The site on ribonuclease VapC poses a problem of mixed chemistry. Its helices and loops present greasy side chains such as phenylalanine and leucine right beside charged aspartates and arginines, so a binder has to cover nonpolar surface without stranding the polar groups around it. The binder here is a nanobody, numbered sequentially along its chain. All structures and outcomes below are computational predictions, and real binding may differ.

Target sequence: MIVDTSAVIAILFFEPEADEFFDHLASERAVMSAASYVECSVVTDRATTDRFRRPVNPSDLRAYTRRAVDRIVTDLDILISPVTREQADLARTAHRLYGAGSGSPARLNFGDCFSYALAKDTDQPLLYKGTDFDHTDVRIFRR

Starting nanobody: DVQLQASGGGSVQAGGSLRLSCVASQNISDFFEMGWYRQVPGSQRERVALISVFGAYYAGSVEGRFTISRDNAKNSIYLQMNNLKPEDSAVYYCRADNKRRYWGQGTQVTVSS

In silico complex, binder last:
């Protein structure tokens, strides 16, 4: 299965879907786009900074959150797939069809387009949180 | 294989306190998340408190009353449960996650009115 950033973030931040997503990722081989992997770090860096109001060395905090992302990728054996030219073309198409400003209810953001592209390129179902991909033609990971 | 041994359960009157302990058979730094779940007969296990590299999570029903903590030297996590209520009565299970999900044996907590 292909895993979107949103599923990994749900696990890291104790969201209600965390246990379900963990169980799926532990039982199936998972692949994540390198772009989504970067997005995991961007989101965790930002969110962790927002959560801590007490003085903590910001460099130590960011190093800690980067280790957390890498820890879950390693522990769940998530393969990081490079973005190929074909995937970049699929992501451009995804943004045209489903991106913000396209008129589509999907309203895919930049990162979403790479999860979409990897799922389409590999013909694999996508594991994600929320409803963004519900309105696309990507196969949805079945429960 | 990973073994988790939970202890510290017992009977207490409402308003009382208990401290649960969970000892792991390996370094707890090997888990990205550990925590406590509880179960009342006939129900699913529910999340109580979790601790990870990002910090701690508490279920809304226990926030402010329970505190999860970690002691790497003793390969243990703890749950300090204060101001206990009858609805906190359950079997409490320790859980640890890495490449797999591991469960400890439960410890009974009984809070009487």
């Amino acid at each position: 299965m292909i895993v979107d950033t949103s599923a990994v973030i749900a696990i890291l931040f104790f969201e209600p879907e965390a246990d379900e997503f963990f169980d799926h990722l532990a039982s199936e081989r998972a692949v994540m786009s390198a772009a989504s992997y970067v997005e995991c770090s961007v989101v965790t860096d930002r969110a962790t900074t927002d959560r801590f109001r007490r003085p903590v060395n910001p460099s130590d905090l960011r190093a800690y959150t980067r280790r957390a992302v890498d820890r879950i990728v390693t522990d769940l054996d998530i393969l990081i797939s490079p973005v190929t030219r074909e995937q970049a073309d699929l992501a451009r198409t995804a943004h045209r069809l489903y991106g913000a400003g396209s008129g589509s209810p999907a309203r895919l953001n930049f990162g979403d387009c790479f999860s979409y592209a990897l799922a389409k390129d590999t013909d694999q179902p996508l594991l994600y949180k929320g409803t963004d991909f519900d309105h696309t033609d990507v196969r949805i990971f079945r429960r | 294989d990973v073994q988790l041994q939970a202890s510290g359960g017992g009977s207490v009157q409402a308003g009382g306190s208990l401290r649960l302990s969970c000892v792991a058979s390996q370094n707890i730094s090997d888990f990205f998340e550990m925590g406590w779940y509880r179960q009342v007969p006939g129900s699913q296990r529910e999340r109580v408190a979790l601790i990870s590299v990002f910090g701690a999570y508490y279920a809304g029903s226990v926030e402010g009353r329970f505190t999860i903590s970690r002691d790497n030297a003793k390969n243990s996590i703890y749950l300090q449960m204060n101001n206990l209520k009858p609805e906190d009565s359950a079997v409490y299970y320790c859980r640890a996650d890495n490449k797999r999900r591991y469960w400890g044996q439960g410890t009974q907590v009984t809070v009487s009115s």

In the starting design, which is the first baseline, CDR1 lies against target Phe22, Arg71, Ile72 and Asp75. CDR2 covers target Leu12 to Phe14 and the helix carrying Tyr64 and Ala68. CDR3 faces target Asp19, Phe22, Asp23 and Asp75, while the framework reaches Phe14, Glu15 and Asp19.

The first candidate changes Phe54 to Leu in CDR2, and it ranks far better. The phenylalanine sits among target Leu12, Phe13, Thr65 and Ala68; leucine keeps these neighbors and also reaches Thr48. A branched, flexible side chain probably fits this largely nonpolar hollow more closely than a flat ring. Leu54 enters the baseline.

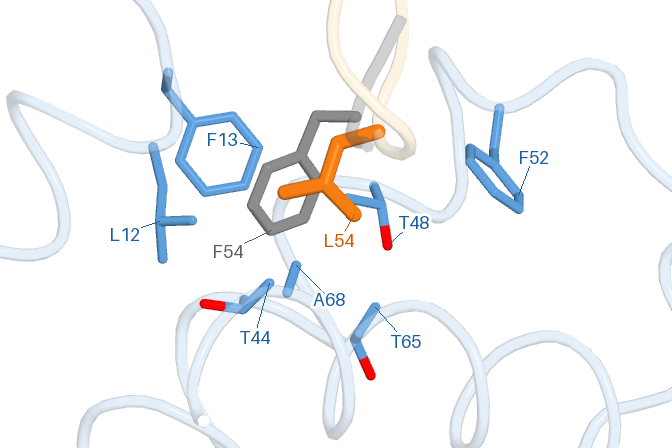
Binder Phe54 to Leu, with the old side chain in gray, the new one in orange and target residues, including Leu12, Phe13, Thr48, Thr65 and Ala68, in blue. Here and below, any dashes link polar atoms that lie close in one sampled model; the text goes by what most predictions agree on, which may be fewer bonds.

Phe32 to Ile in CDR1, together with Arg101 to Ala in CDR3, is predicted to bind worse. In the baseline, Phe32 rests against target Ile11, Phe22, Ile72 and Asp75, whereas isoleucine reaches just Arg71 and Ile72. Alanine gives up the salt bridges from Arg101 to target Asp19 and Asp23, and the backbone of binder Asp30 loses its hydrogen bond to target Arg71. Either edit could be responsible, and neither is kept.

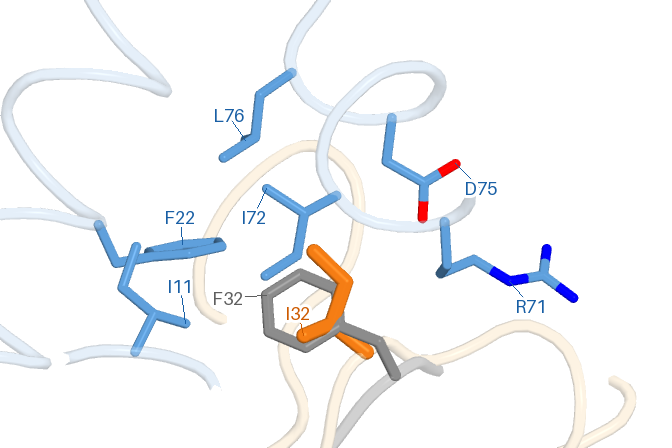
Binder Phe32 to Ile near target Ile11, Phe22, Arg71, Ile72 and Asp75.

With Phe32 to Trp alone, the candidate ranks lower. Tryptophan still meets target Ile11, Phe22 and Ile72, but trades Asp75 for Arg71. Since the nonpolar partners remain, the larger ring may simply sit less comfortably between them. Phe32 stays.

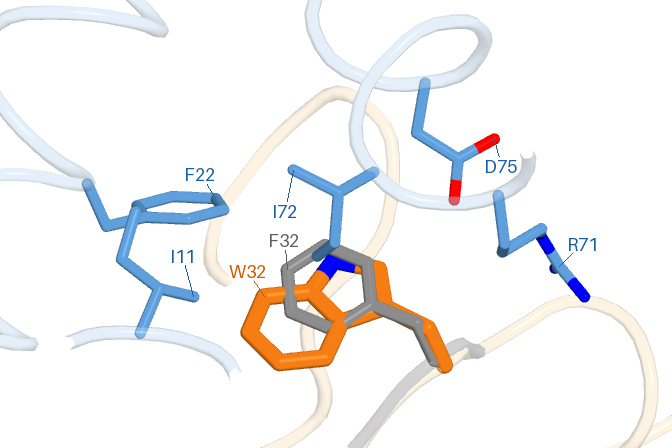
Binder Phe32 to Trp among target Ile11, Phe22, Arg71, Ile72 and Asp75.

Pairing Phe32 to Gly with Arg101 to Lys makes predicted binding weaker. Lysine preserves the salt bridges to target Asp19 and Asp23 and adds a hydrogen bond to the Asp19 backbone. Glycine, with no side chain, vacates the patch that Phe32 covers, and binder Tyr37 loses its hydrogen bond to target Asp19. The missing ring is the likelier cause, though this pair cannot prove it. Both edits are dropped.

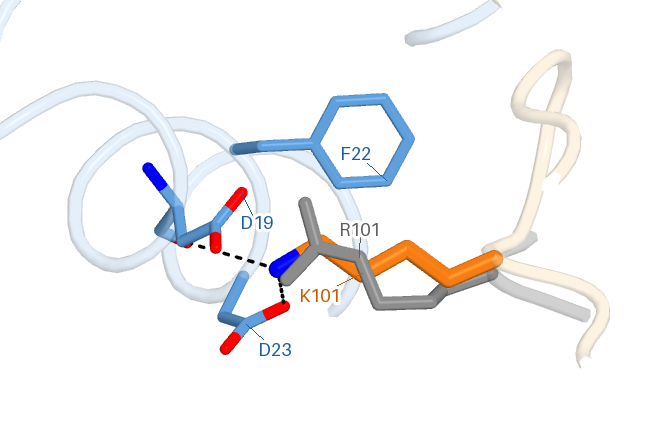
Binder Arg101 to Lys beside target Asp19, Phe22 and Asp23.

Ser29 to Asp in CDR1 and Ala56 to Thr in CDR2 leave the ranking about the same. Position 29 bonds to target Arg71 through its backbone, which aspartate does as serine did. At position 56, both side chains only graze target Phe14 and Arg51. The baseline is unchanged.

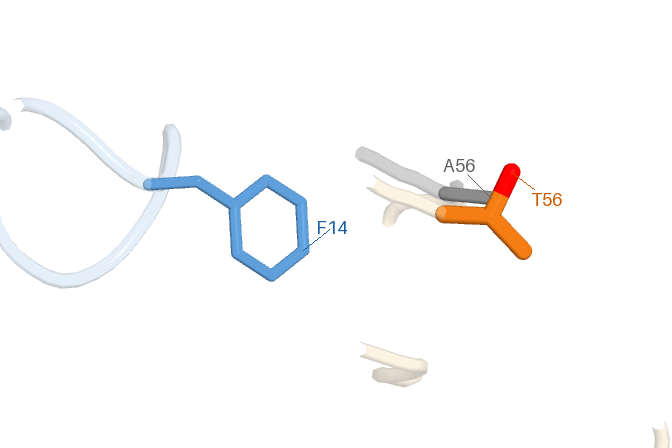
Binder Ala56 to Thr near target Phe14.

When Ser29 to Leu is combined with Leu54 to Asn, predicted affinity decreases sharply. The backbone bond from position 29 to target Arg71 survives. Asn54 hydrogen bonds to the target Leu12 backbone and, through its own backbone, to Tyr64, but of the leucine's packing only that against Ala68 remains. This suggests that polar bonds are poor compensation for filling the hollow, although Leu29 may contribute to the loss. Neither edit is retained.

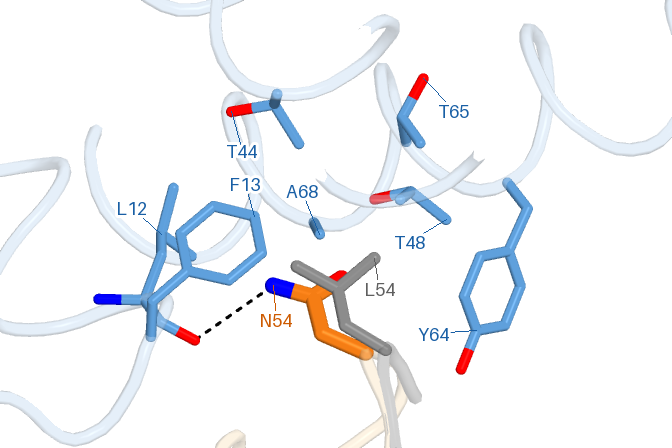
Binder Leu54 to Asn among target Leu12, Phe13, Thr48, Tyr64, Thr65 and Ala68.

The candidate carrying Asp30 to Thr in CDR1 and Tyr57 to Gly in CDR2 ranks far worse. Thr30 keeps the backbone hydrogen bond to target Arg71, though it removes a negative charge near that arginine. Gly57 all but loses the contact that tyrosine makes with target Phe14. Uncovering that ring and loosening CDR2 with a glycine are plausible costs, and a new backbone bond from binder Leu54 to target Arg54 does not offset the loss. The pair is discarded.

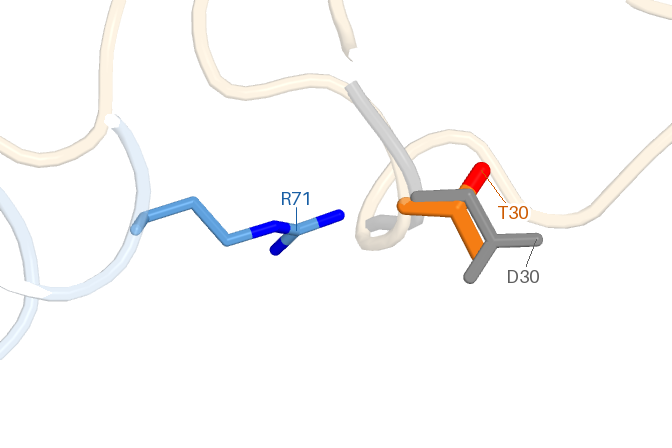
Binder Asp30 to Thr beside target Arg71.

Phe31 to Leu, in CDR1, ranks worse. Both residues merely brush target Arg71, but the neighboring binder Phe32 shifts, gaining target Leu12 and losing Phe22 and Asp75. Phe31 may therefore help hold the loop so that its neighbor lands well, and it stays.

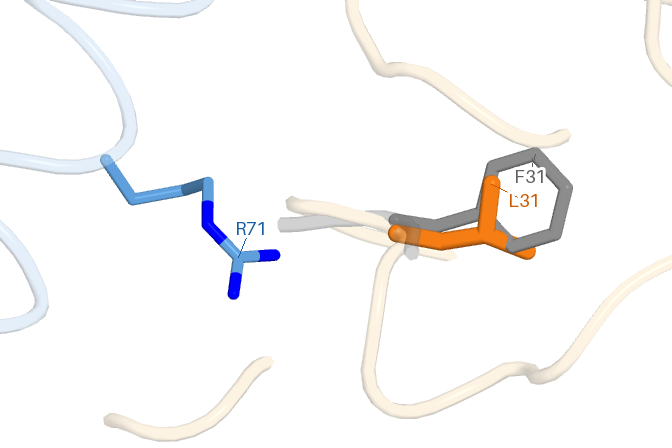
Binder Phe31 to Leu near target Arg71.

Next come Val53 to Ser in CDR2 and Asp97 to Leu in CDR3, and predicted binding is stronger. Position 53 is only in light contact, with target Tyr64 and Ala68 as valine and with Arg54 and Ala68 as serine. Position 97 lies against target Phe22 either way, but leucine offers the ring a hydrocarbon surface and removes a negative charge from a region with acidic target residues. Binder Arg101 also exchanges packing on target Asp19 for a hydrogen bond to its backbone. The gain cannot be assigned to one edit, and both join the baseline.

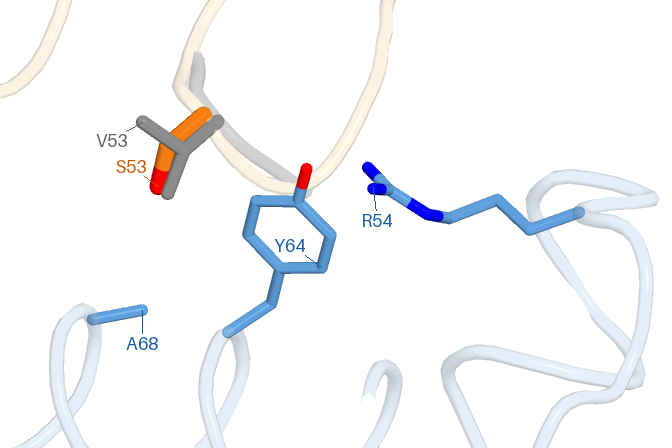
Binder Val53 to Ser near target Arg54, Tyr64 and Ala68.

Ser52 to Asn in CDR2, made with Arg101 to Ala, ranks higher. Asparagine maintains the contact with target Phe14, and its longer, amide-tipped side chain adds a hydrogen bond to the Leu12 backbone, while binder Leu54 slips off Leu12. Ala101 abandons the arginine's bonds to target Asp19 and Asp23 and scarcely reaches Phe22. Those salt bridges appear dispensable in this setting, perhaps because water competes well for them. The new hydrogen bond may explain the gain, but it is not tested alone. Both edits are carried forward.

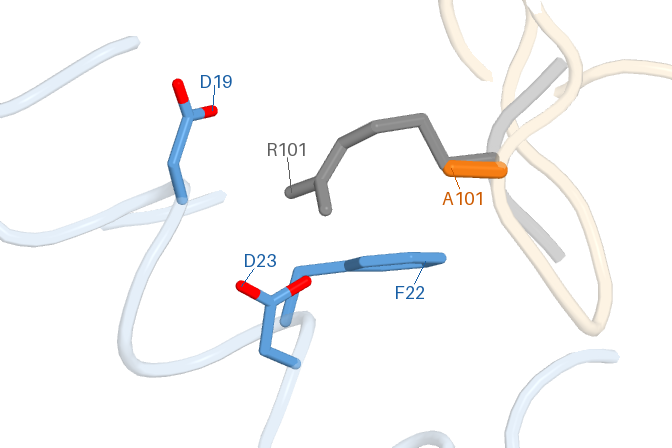
Binder Arg101 to Ala beside target Asp19, Phe22 and Asp23.

With Tyr57 to Ile and, in CDR3, Asn98 to Phe, the design is predicted to bind worse. Isoleucine still leans on target Phe14, though without an aromatic face. Asn98 lightly touches target Phe22, Asp75 and Leu76, and the bulkier phenylalanine only skims Phe22. Binder Leu54 regains target Leu12, but binder Tyr37 loses its bond to Asp19. The cause is not isolated, and the baseline stands.

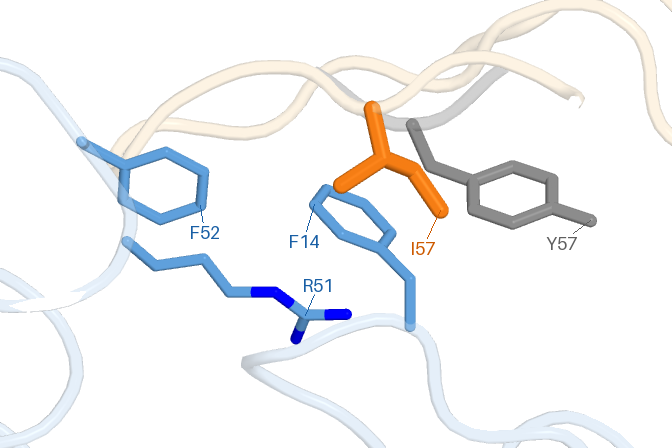
Binder Tyr57 to Ile near target Phe14, Arg51 and Phe52.

Leu97 to Gln plus Asn98 to Tyr also ranks lower. Glutamine remains against target Phe22 but brings a polar amide to it, which probably suits the ring less well. Tyr98 settles on target Asp75 as binder Phe32 loses that contact, so one ring may be displacing the other. Binder Leu54 again picks up target Leu12. Neither edit is kept.

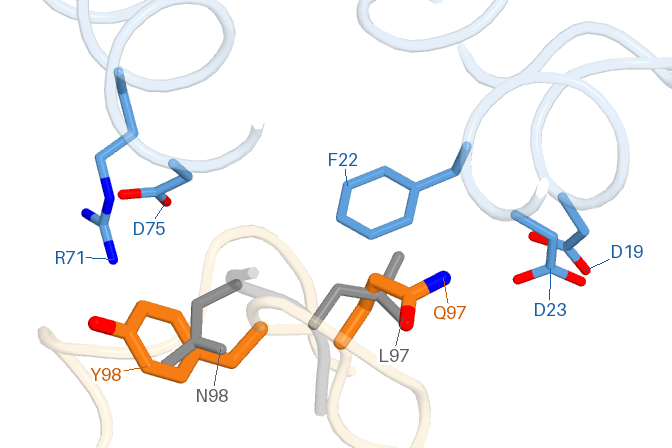
Binder Leu97 to Gln and Asn98 to Tyr near target Asp19, Phe22, Asp23, Arg71 and Asp75.

Changing Lys99 to Asn in CDR3 leaves predicted binding essentially unchanged. Both side chains sit at the fringe of target Phe22, Ala26, Asp75 and Leu76, so the positive charge seems to contribute little. The baseline retains Lys99.

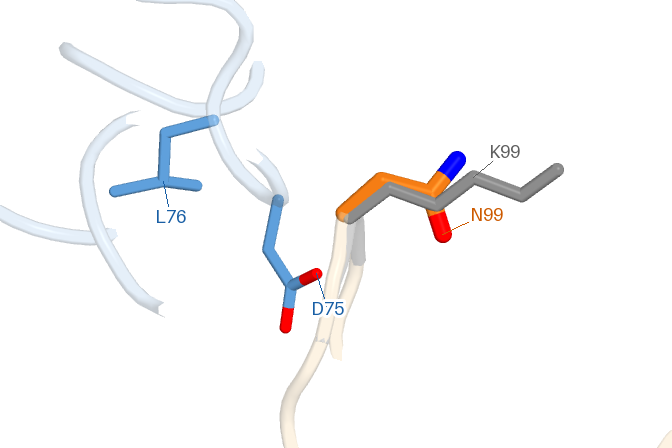
Binder Lys99 to Asn near target Asp75 and Leu76.

For Asn98 to Val on its own, predicted affinity decreases. Valine keeps faint contact with target Phe22 and Asp75 and loses Leu76, while binder Phe32 gains target Arg71. These small shifts do not explain the result. Asparagine may support a loop shape that other residues adopt less readily, and it stays.

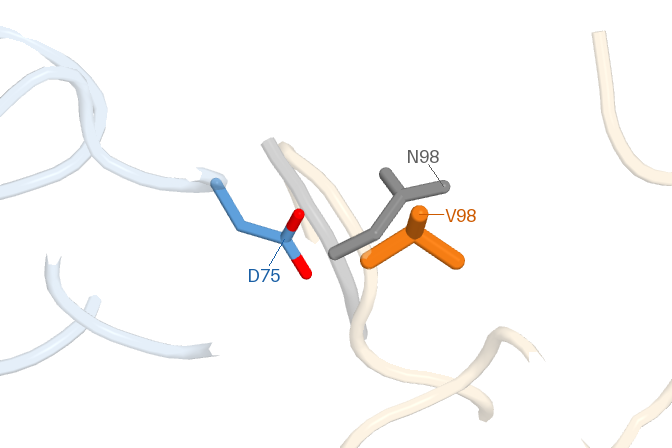
Binder Asn98 to Val near target Asp75.

The combination of Asn52 to Trp and Leu97 to Gly ranks far worse. The model cannot place this nanobody on the target with confidence, so its contacts cannot be read. Tryptophan may be too large for the spot where asparagine meets target Leu12 and Phe14, and glycine has no side chain to cover target Phe22. Both are rejected.

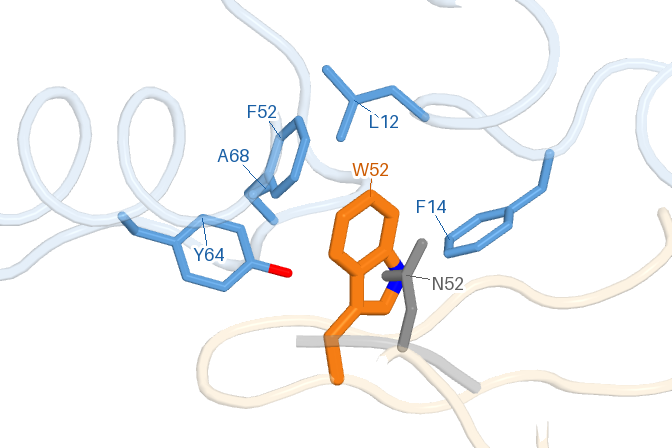
Binder Asn52 to Trp, with target Leu12, Phe14, Phe52, Tyr64 and Ala68.

Leu54 to Tyr gives weaker predicted binding. In this baseline the leucine contacts target Phe13, Tyr64, Thr65 and Ala68. Tyrosine keeps Phe13 and Thr65 and reaches Leu12 and Leu61, but leaves Tyr64 and Ala68; elsewhere, binder Lys99 gains a salt bridge to target Asp77. As with the original phenylalanine, a ring seems a poorer match for this hollow. Leu54 remains.

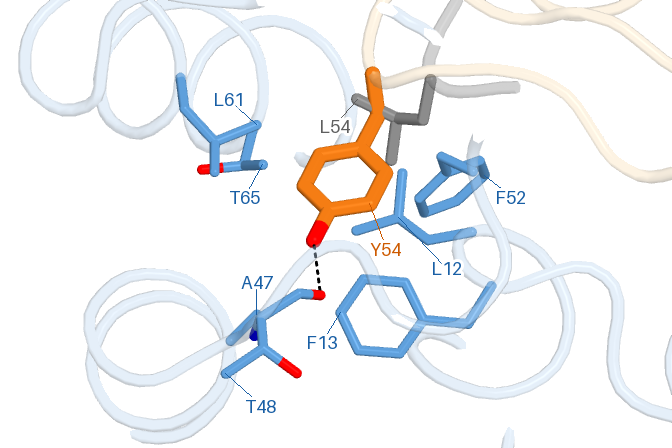
Binder Leu54 to Tyr among target Leu12, Phe13, Thr48, Leu61 and Thr65.

Phe31 to Leu, now accompanied by Glu33 to Val in CDR1, ranks worse. Valine stays against target Phe14 and removes the like-charge approach of Glu33 to target Asp19. However, binder Arg47 stops packing on Phe14, and binder Phe32 loses target Asp75, which binder Lys99 now contacts. Leu31 still hardly meets target Arg71. Because it ranks worse by itself in an earlier baseline, the effect of Val33 remains uncertain. Neither edit is adopted.

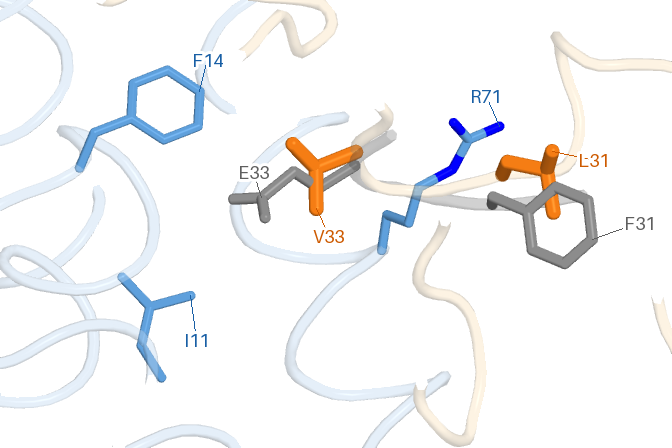
Binder Glu33 to Val and Phe31 to Leu near target Ile11, Phe14 and Arg71.

The best design overall carries Ser52 to Asn, Val53 to Ser, Phe54 to Leu, Asp97 to Leu and Arg101 to Ala. It ranks far better than the start, and its interface is predicted with confidence.

Final nanobody: DVQLQASGGGSVQAGGSLRLSCVASQNISDFFEMGWYRQVPGSQRERVALINSLGAYYAGSVEGRFTISRDNAKNSIYLQMNNLKPEDSAVYYCRALNKRAYWGQGTQVTVSS

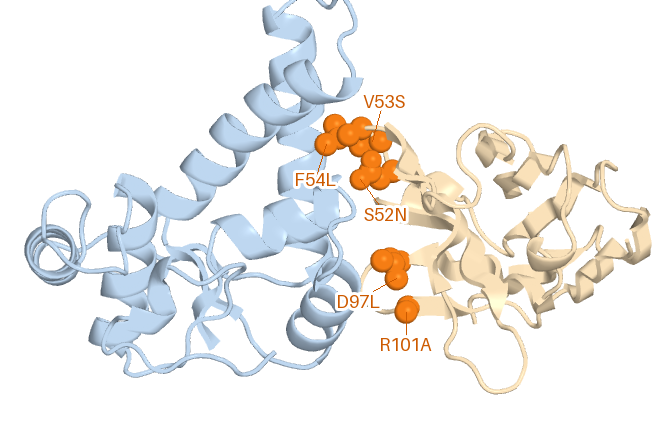
The final complex, with the target in pale blue, the binder in pale orange and side chains that differ from the start as orange spheres.

The predictions favor a binder that covers this target's nonpolar patches with side chains of well-matched shape. The clearest preferences are leucine at position 54, against target Phe13, Tyr64, Thr65 and Ala68, and phenylalanine at 32, against Ile11, Phe22, Ile72 and Asp75. From paired edits, they also favor leucine at 97 on target Phe22, tyrosine at 57 on Phe14, a compact hydrogen-bonding asparagine at 52 by the Leu12 backbone, and serine at 53.

Polar contacts frame this core. Binder Tyr37 and Arg95 hold target Asp19, and binder Arg47 bonds to the backbone of target Phe14 and Glu15, though none of these is edited. The binder backbone at 29 and 30 meets target Arg71, at 53 Tyr64, and at 56 Arg51. Positive charge at 99 and 101 appears optional. The predictions argue against rings or asparagine at 54, larger or smaller replacements at 32, glycine where a side chain covers a target phenylalanine, and replacing binder Phe31 or Asn98, which seem to matter despite making little contact.